Biochemist: The target is a carboxypeptidase regulatory-like domain-containing protein from an unclassified Armatimonadota bacterium: MAVLVAVFVAGCNSASTKGKWVMANQAIGSAADAPPEIISGMELELLNNGRFKMTGFPPLEGTYTDSNGILTLKPTEKRAPTYKLVWEKDRYRQEEPKLNAPTFWVRPPEPAPAKK

The starting binder is an antibody Fv: VH: QVQLVQSGAEVKKPGASVKVSCKASGYTYTNPIFSWVRQAPGQGIEWMGWINLNLVFDNYAQKVQGRVTMTTDRSTSTAYMDLRSLRSDDTAVYYCARLPNDSGLYTRPEDRMFVWGQGTTVTVSS VL: DVVMTQSPLSLPVTLGQPASISCRSSQSLVNSDGNTMLNWFQQRPGQSPRRLIYKASNRDSGVPDRFSGSGSGTDFTLKISRVEAEDVGFYYCMQLLQDSLTFGGGTKVEIK

This is the structural model for those sequences.
């Protein structure tokens, strides 16, 4: 339902899909529609050559496809599952088995990074 | 401040199983990564495995592969370690730890912390 | 797997004197961001470990300034500028670069 509102045709969506995304989560015990916040620092980069990189722990890399608002990430690491990220308006929702607090991927905020 | 509180001491016979719990408190958000280590009496620290809640992905040390299952309850921020087919050389203090996942510019200070549980003594004897 | 080698295994020290602990990794611990993913932990007798140093040289919150870490690549050092009685215990290095955590074998610091 909401997926079709946000979906561009695959391939036509490459400019809006490529680049960096950061992991975001909802607070424990929050409502299902509560806005997620960036808490983990894990980053996903979708490259022009159909490959992705995840930085953080553990680092992962592999291939991705983008079809009808669904990103499918297939890690080279065989112990990791294939990830499906479903487009929802301004973010991707990571599909996963029956978790109360789903994982999201959002664009990094625009402000320049602080030196720390 | 963030705390990890583990379940109490266990005494087991060889061939049994043990399940240790590790509840995180003081967090607003689910912990992304739990790791388990153990320390036999008078010995160093041996890594057993980790689980990443957000990636639904785990990794076990070779020595315990096939005998260990690590699970989580994301809604309560509780991690579990189940070790099967116990042997006397599994006697140890078992620790959970929360790994920092500081790979980016937007990591909260609490997510940079490396936090240890208080330990759970597991004794395996005939 | 990355192999972490600590020396010495036992380090008797006189109160007020410096102590130095070495850790070597079988491969570089520098990540793609240029950070060195090497931690140091202290474990006092009967206690859980606590982190002293992260990213090779940064003191964790609440760690006294007599503790310092140095090194890069594969060779690392933890220094205690003036050993106090409360510094007795075991010290471990650990790599956090790879998908499997690897600890050094530990160094026992004791007062002679």
């Amino acid at each position: 339902m909401a997926v079709l509102v946000a979906v561009f045709v695959a391939g036509c969506n490459s400019a809006s899909t490529k680049g960096k995304w950061v992991m975001a989560n909802q607070a424990i015990g929050s409502a299902a529609d509560a806005p997620p916040e960036i808490i983990s620092g894990m980053e996903l980069e979708l490259l022009n050559n159909g490959r992705f990189k995840m930085t953080g722990f553990p680092p992962l890399e592999g291939t991705y496809t983008d079809s009808n608002g669904i990103l499918t990430l297939k890690p080279t690491e065989k112990r990791a599952p294939t990830y499906k990220l479903v487009w929802e308006k301004d973010r991707y929702r990571q599909e996963e088995p029956k978790l109360n607090a789903p994982t999201f991927w959002v664009r990094p905020p625009e402000p320049a990074p602080a030196k720390k | 401040q963030v705390q990890l509180v583990q379940s109490g001491a266990e005494v087991k016979k060889p061939g049994a199983s043990v399940k240790v719990s590790c509840k995180a408190s003081g967090y607003t958000y689910t912990n992304p990564i739990f790791s388990w280590v153990r320390q036999a009496p008078g010995q160093g620290i041996e890594w057993m495995g980790w689980i990443n809640l957000n990636l639904v992905f785990d990794n076990y040390a070779q020595k315990v592969q096939g005998r260990v299952t690590m699970t989580t309850d994301r809604s309560t921020s509780t991690a579990y370690m189940d070790l099967r087919s116990l042997r006397s050389d599994d006697t140890a203090v078992y620790y959970c730890a929360r790994l920092p996942n500081d790979s980016g510019l937007y990591t909260r200070p609490e997510d940079r912390m490396f936090v240890w549980g208080q330990g759970t003594t597991v004794t395996v004897s005939s | 797997d990355v192999v972490m080698t600590q020396s010495p295994l036992s380090l008797p020290v006189t109160l007020g004197q410096p102590a130095s602990i070495s850790c070597r990794s079988s491969q570089s611990l520098v990540n793609s961001d240029g950070n060195t993913m090497l931690n140091w932990f202290q474990q006092r007798p009967g206690q859980s470990p606590r982190r002293l140093i992260y990213k090779a040289s940064n003191r964790d919150s609440g760690v006294p300034d007599r503790f310092s870490g140095s090194g890069s690549g594969t060779d690392f050092t933890l220094k205690i500028s003036r050993v106090e009685a409360e510094d007795v215990g075991f010290y471990y290095c650990m790599q956090l670069l790879q998908d499997s955590l690897t600890f050094g074998g530990g160094t026992k610091v004791e007062i002679k």

What does the site look like?

Structural biologist: Every structure and binding effect here is a model's prediction, with nothing measured. Numbering runs sequentially along each chain; H: and L: mark antibody residues, and unprefixed residues are the target's.

The site combines strands and loops. Heavy and light chain side chains surround Phe57, CDR-H2 reaches the strand residues Met42, Met54 and Tyr83, and salt bridges join H:Arg108 to Glu37 and L:Asp99 to Arg79.

Biochemist: Is binding diminished in the L:L97I mutant?

Structural biologist: No, it is predicted to be undiminished. Neither side chain holds a contact with the target from this CDR-L3 position, although neighbouring L:Leu96 slips off Phe57. The starting design stays.

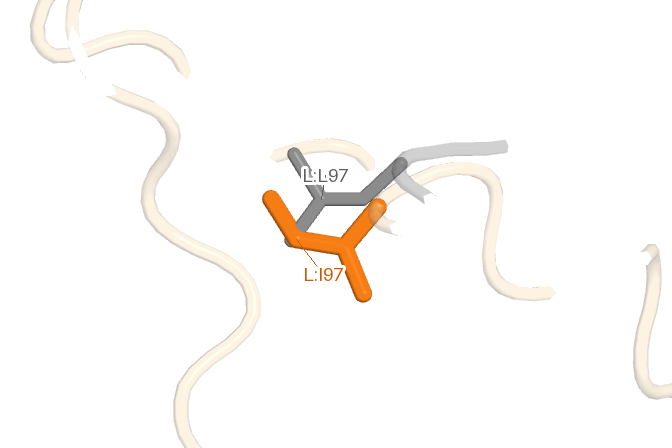
The L:L97I site, with no target residue near enough to draw; close-ups show old side chains in gray, new ones in orange and target residues in blue. The close-ups each come from a single predicted structure, whose polar contacts are dashed; some don't hold up in repeat predictions, and the text doesn't count them.

Biochemist: Is H:L55V favourable or unfavourable for binding?

Structural biologist: Unfavourable, the model says. In CDR-H2, leucine lies against Met42, Met54 and Tyr83. Valine keeps the Tyr83 contact and backbone hydrogen bond but loses both methionines, probably because it is too short. H:Asn54 also loses hydrogen bonds to Gln94 and Thr103.

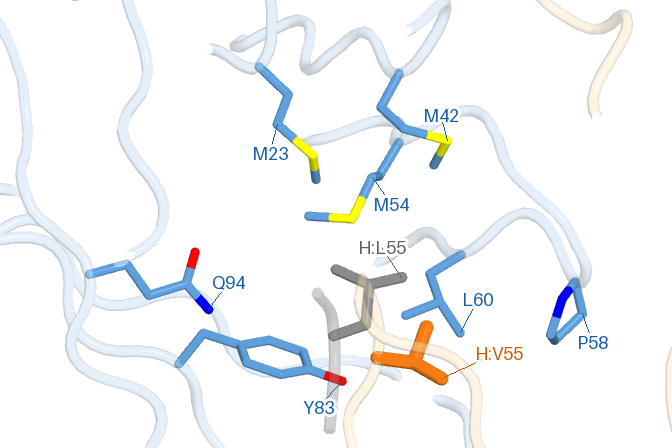
H:L55V with Met23, Met42, Met54 and Tyr83.

Biochemist: Does H:G104F bind less or more avidly than the running best?

Structural biologist: More avidly, by prediction, so it becomes the running best. Glycine in CDR-H3 only grazes Gly41 and Glu43, whereas phenylalanine covers Val22, Ile38, Ile39 and Ser40. H:Asn101 also gains a hydrogen bond to the Gly41 backbone, and L:Asp33 a salt bridge to Lys53, while a few other contacts go. The benefit could come from the ring or from those rearrangements.

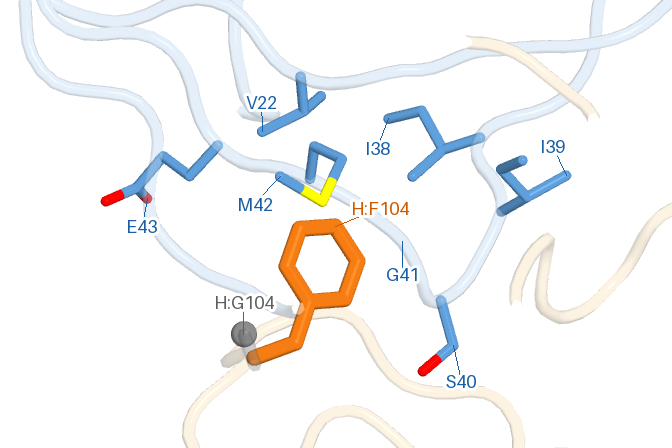
H:G104F with Val22 and the stretch from Ile38 to Glu43.

Biochemist: Judge H:T28V: does binding drop?

Structural biologist: Yes, predicted binding drops. Valine replaces a hydroxyl with a methyl in CDR-H1, yet both residues just brush Ala27 and Ile28. The contacts don't explain the loss.

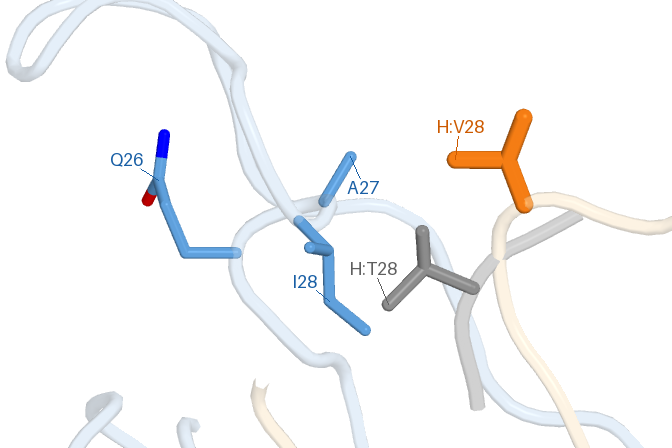
H:T28V with Gln26, Ala27 and Ile28.

Biochemist: Is binding better after H:F104D, or not?

Structural biologist: Not better; it is predicted to be about the same. Aspartate gives up the ring's contacts with Val22, Ile38, Ile39 and Ser40 and makes no lasting ones of its own. That cautions against crediting hydrophobic burial alone for phenylalanine's gain. Phenylalanine stays.

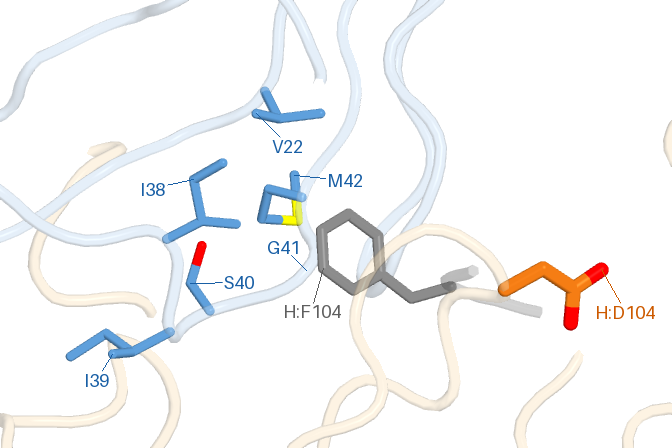
H:F104D with Val22, Ile38, Ile39 and Ser40.

Biochemist: Is binding diminished by H:L55R?

Structural biologist: Yes, greatly diminished in the model. Leucine here touches Met23, Met42, Met54 and Tyr83; arginine settles against none of them, and the antibody docks differently. A long, charged side chain presumably cannot be accommodated in that hydrophobic patch.

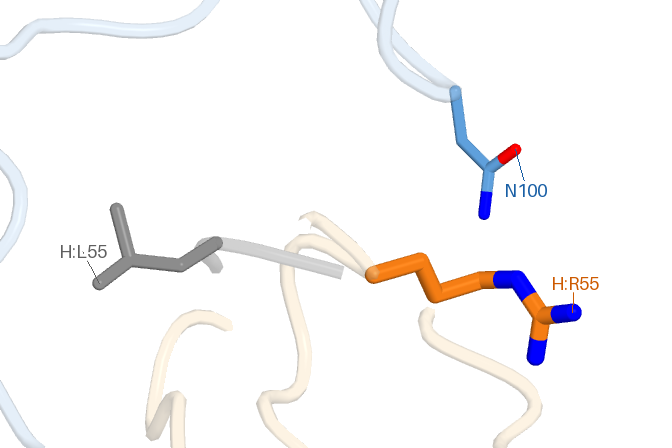
H:L55R with Asn100, the old binder overlaid on the new pose.

Biochemist: Is H:N101V favourable or unfavourable?

Structural biologist: Unfavourable, as computed. This CDR-H3 asparagine hydrogen-bonds to the Gly41 backbone and touches Gly56. Valine rests against Ser40 and Gly41, but its side chain cannot hydrogen-bond, which may be the cost. H:Phe104 also loses Val22 and Ile38, and the Lys53 salt bridge opens.

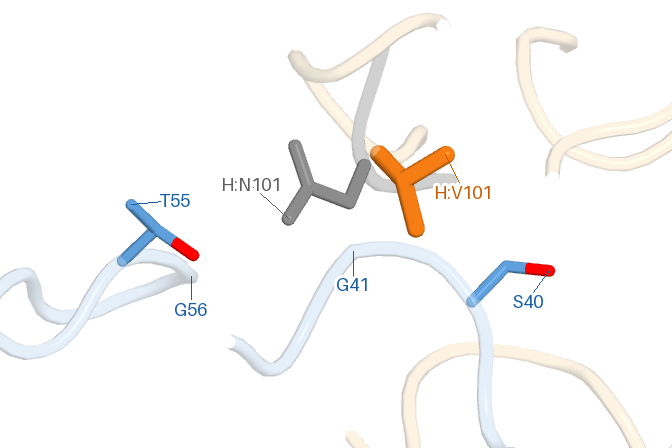
H:N101V with Ser40, Gly41, Thr55 and Gly56.

Biochemist: Does L:L96I bind less or more avidly than the running best?

Structural biologist: About equally avidly, by prediction. Both isomers just skim Phe57 from CDR-L3, so moving the branch point seems to matter little. Leucine is kept.

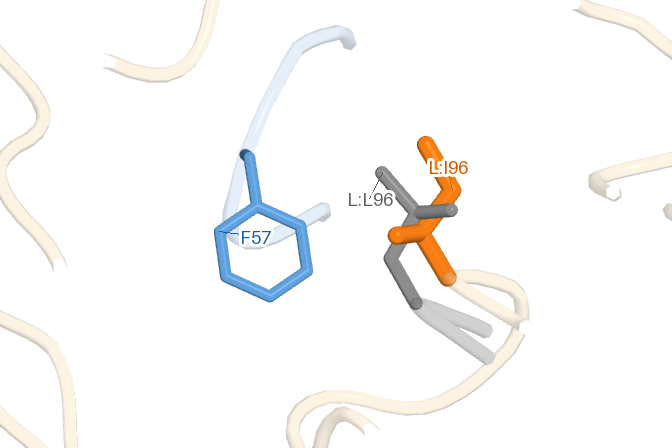
L:L96I beside Phe57.

Biochemist: Judge H:I33V: does binding drop?

Structural biologist: No, predicted binding climbs, and this becomes the running best, carrying H:G104F with it. Both residues lean on Phe57 from CDR-H1, and elsewhere H:Phe57 loses its contact with the target's Leu60. One less carbon may let the target's ring seat more comfortably, but the contacts show no clear cause.

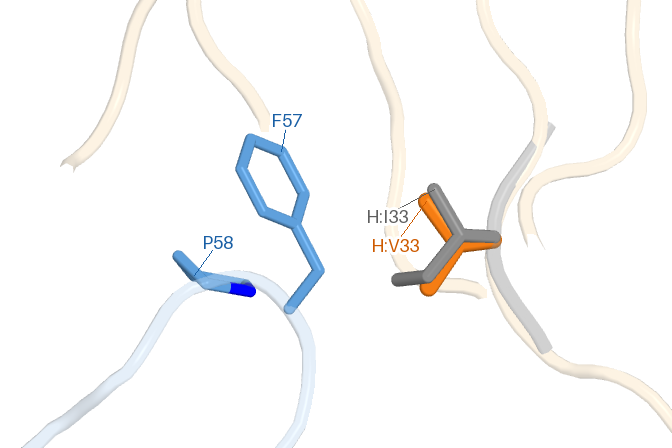
H:I33V with the target's Phe57 and Pro58.

Biochemist: Is binding better after L:D33E, or not?

Structural biologist: Not better; essentially unchanged in the model. Aspartate in CDR-L1 forms a salt bridge with Lys53, while the longer glutamate keeps the charge but lies against Thr55 instead. That particular bridge appears dispensable. Aspartate stays.

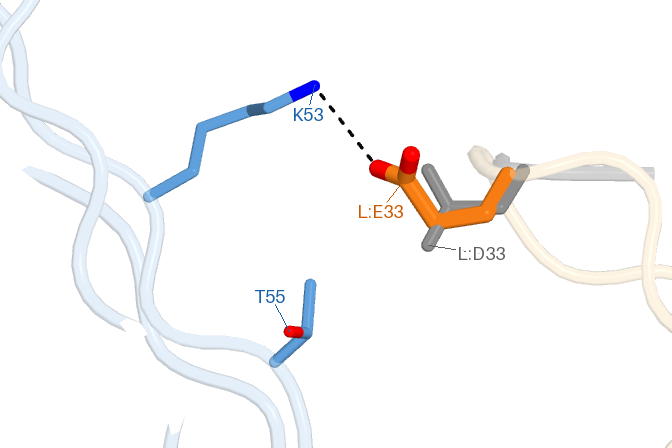
L:D33E with Lys53 and Thr55.

Biochemist: Is binding diminished in the H:D111S mutant?

Structural biologist: Yes, it is predicted to be diminished. This CDR-H3 aspartate hydrogen-bonds through its backbone to Ser40; serine bonds to the Ile39 backbone instead. Meanwhile, H:Thr30 loses its backbone pairing with Ser40, and H:Pro32 moves from Gly41 to Ser40. Aspartate may help keep both antibody loops aligned along this stretch.

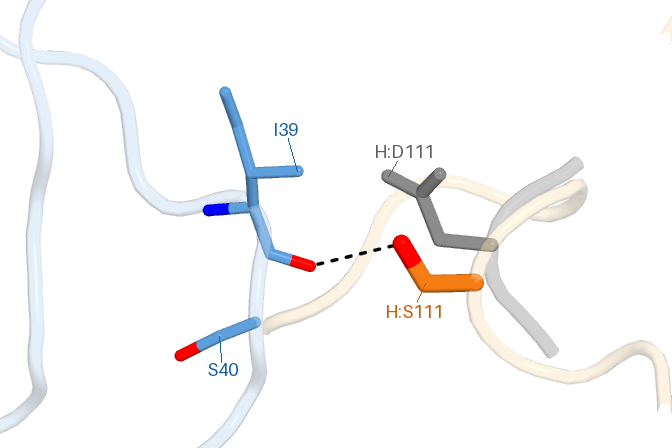
H:D111S with Ile39 and Ser40.

Biochemist: Is H:F104H favourable or unfavourable?

Structural biologist: Strongly unfavourable, the model says. Phenylalanine now spans Val22, Ile38, Ile39, Ser40 and Glu43, whereas histidine only grazes Ala114. H:Tyr106 leaves Val22 and Pro108, and H:Asn101 trades its Gly41 hydrogen bond for one to Ser40. The loop seems to rearrange. Polarity alone is a poor explanation, since aspartate was tolerated, albeit before H:I33V.

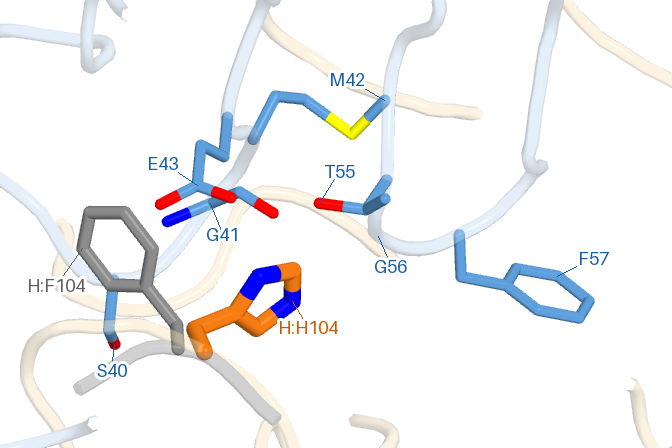
H:F104H with Ser40 to Glu43 and Thr55 to Phe57.

Biochemist: Does L:Q98V bind less or more avidly than the running best?

Structural biologist: Less avidly, as modelled. Glutamine in CDR-L3 lightly touches Phe57 and Pro59; valine reaches only Phe57. That small difference explains little, so the effect may be indirect: H:Thr30 loses Ser40, and H:Leu55 loses Met42.

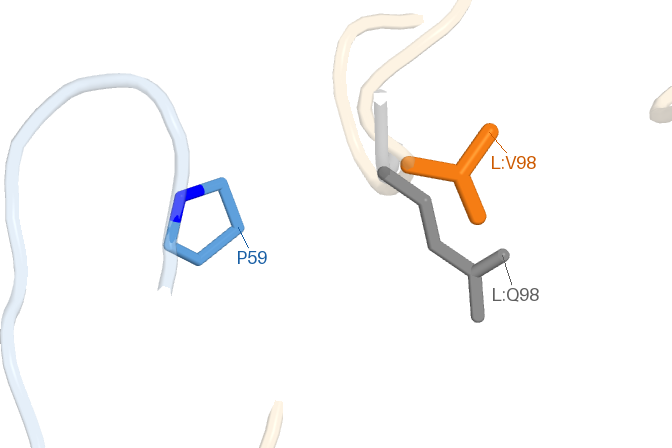
L:Q98V beside Pro59.

Biochemist: Judge H:L55Q: does binding drop?

Structural biologist: Yes, predicted binding drops steeply. Glutamine abandons the three methionines and Tyr83, instead hydrogen-bonding to the Pro58 backbone and touching Leu60 as the antibody changes position. Taken with valine and arginine, this suggests the patch needs both leucine's reach and its nonpolar character.

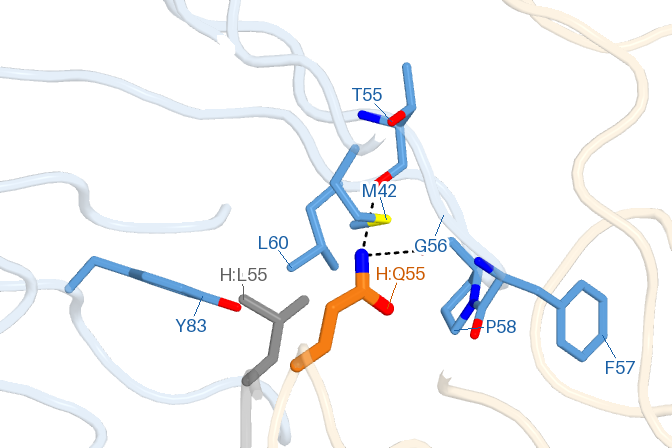
H:L55Q with Met42, Pro58, Leu60 and Tyr83.

Biochemist: Is binding better after H:F104G, or not?

Structural biologist: Not better; it is predicted to be far worse. Restoring glycine swaps the ring's broad contact for a slight brush with Gly41 and Glu43, and CDR-H1 loses contacts with Ser40 and Gly41. Lost surface and a more flexible loop could both contribute, though the aspartate result leaves the mechanism uncertain.

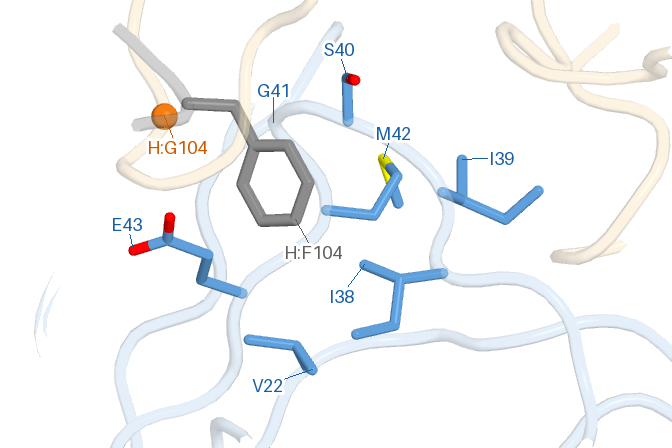
H:F104G with Val22 and the stretch from Ile38 to Glu43.

Biochemist: Is binding diminished by L:D33Q?

Structural biologist: Yes, diminished in the prediction. Like glutamate, glutamine exchanges the Lys53 salt bridge for contact with Thr55, but it also removes the charge. Negative charge near Lys53 may therefore help even without a direct bridge. The H:Thr30 pairing with Ser40 goes too.

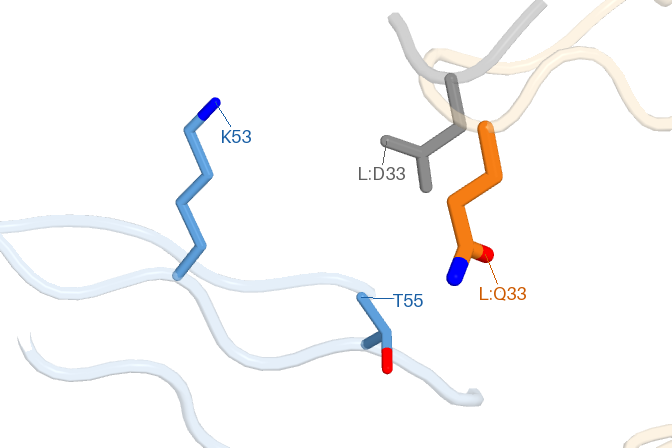
L:D33Q with Lys53 and Thr55.

Biochemist: Which design comes out best overall?

Structural biologist: The one carrying H:G104F and H:I33V. It is predicted to bind far better than the start, with a confidently modelled interface: VH: QVQLVQSGAEVKKPGASVKVSCKASGYTYTNPVFSWVRQAPGQGIEWMGWINLNLVFDNYAQKVQGRVTMTTDRSTSTAYMDLRSLRSDDTAVYYCARLPNDSFLYTRPEDRMFVWGQGTTVTVSS VL: DVVMTQSPLSLPVTLGQPASISCRSSQSLVNSDGNTMLNWFQQRPGQSPRRLIYKASNRDSGVPDRFSGSGSGTDFTLKISRVEAEDVGFYYCMQLLQDSLTFGGGTKVEIK

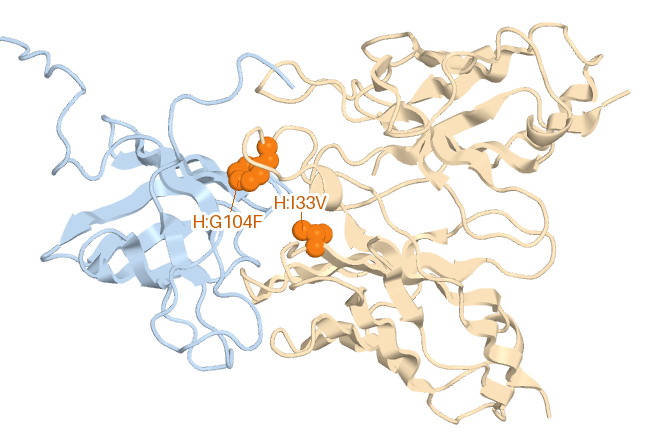
The final complex, with the target in pale blue, the binder in pale orange and the side chains changed from the start as orange spheres.

Biochemist: So what does this target want from a binder?

Structural biologist: The predictions favour leucine at H:55, against Met23, Met42, Met54 and Tyr83. Around the target's Phe57, they prefer valine to isoleucine at H:33; H:Trp50, H:Leu99 and L:Leu101 complete that hydrophobic surround, though their roles are untested.

Along the loop from Ile38 to Gly41, they favour phenylalanine at H:104, with the caveat that aspartate matched it before H:I33V. They also favour a hydrogen-bonding asparagine at H:101 and aspartate at H:111. Near Lys53, either acidic residue suits L:33.

They disfavour shorter, polar or charged replacements at H:55, glycine or histidine at H:104, and losing the charge at L:33. Even the lightly engaged H:Thr28 and L:Gln98 fare worse as valine, so sparse contact does not make a position free to change.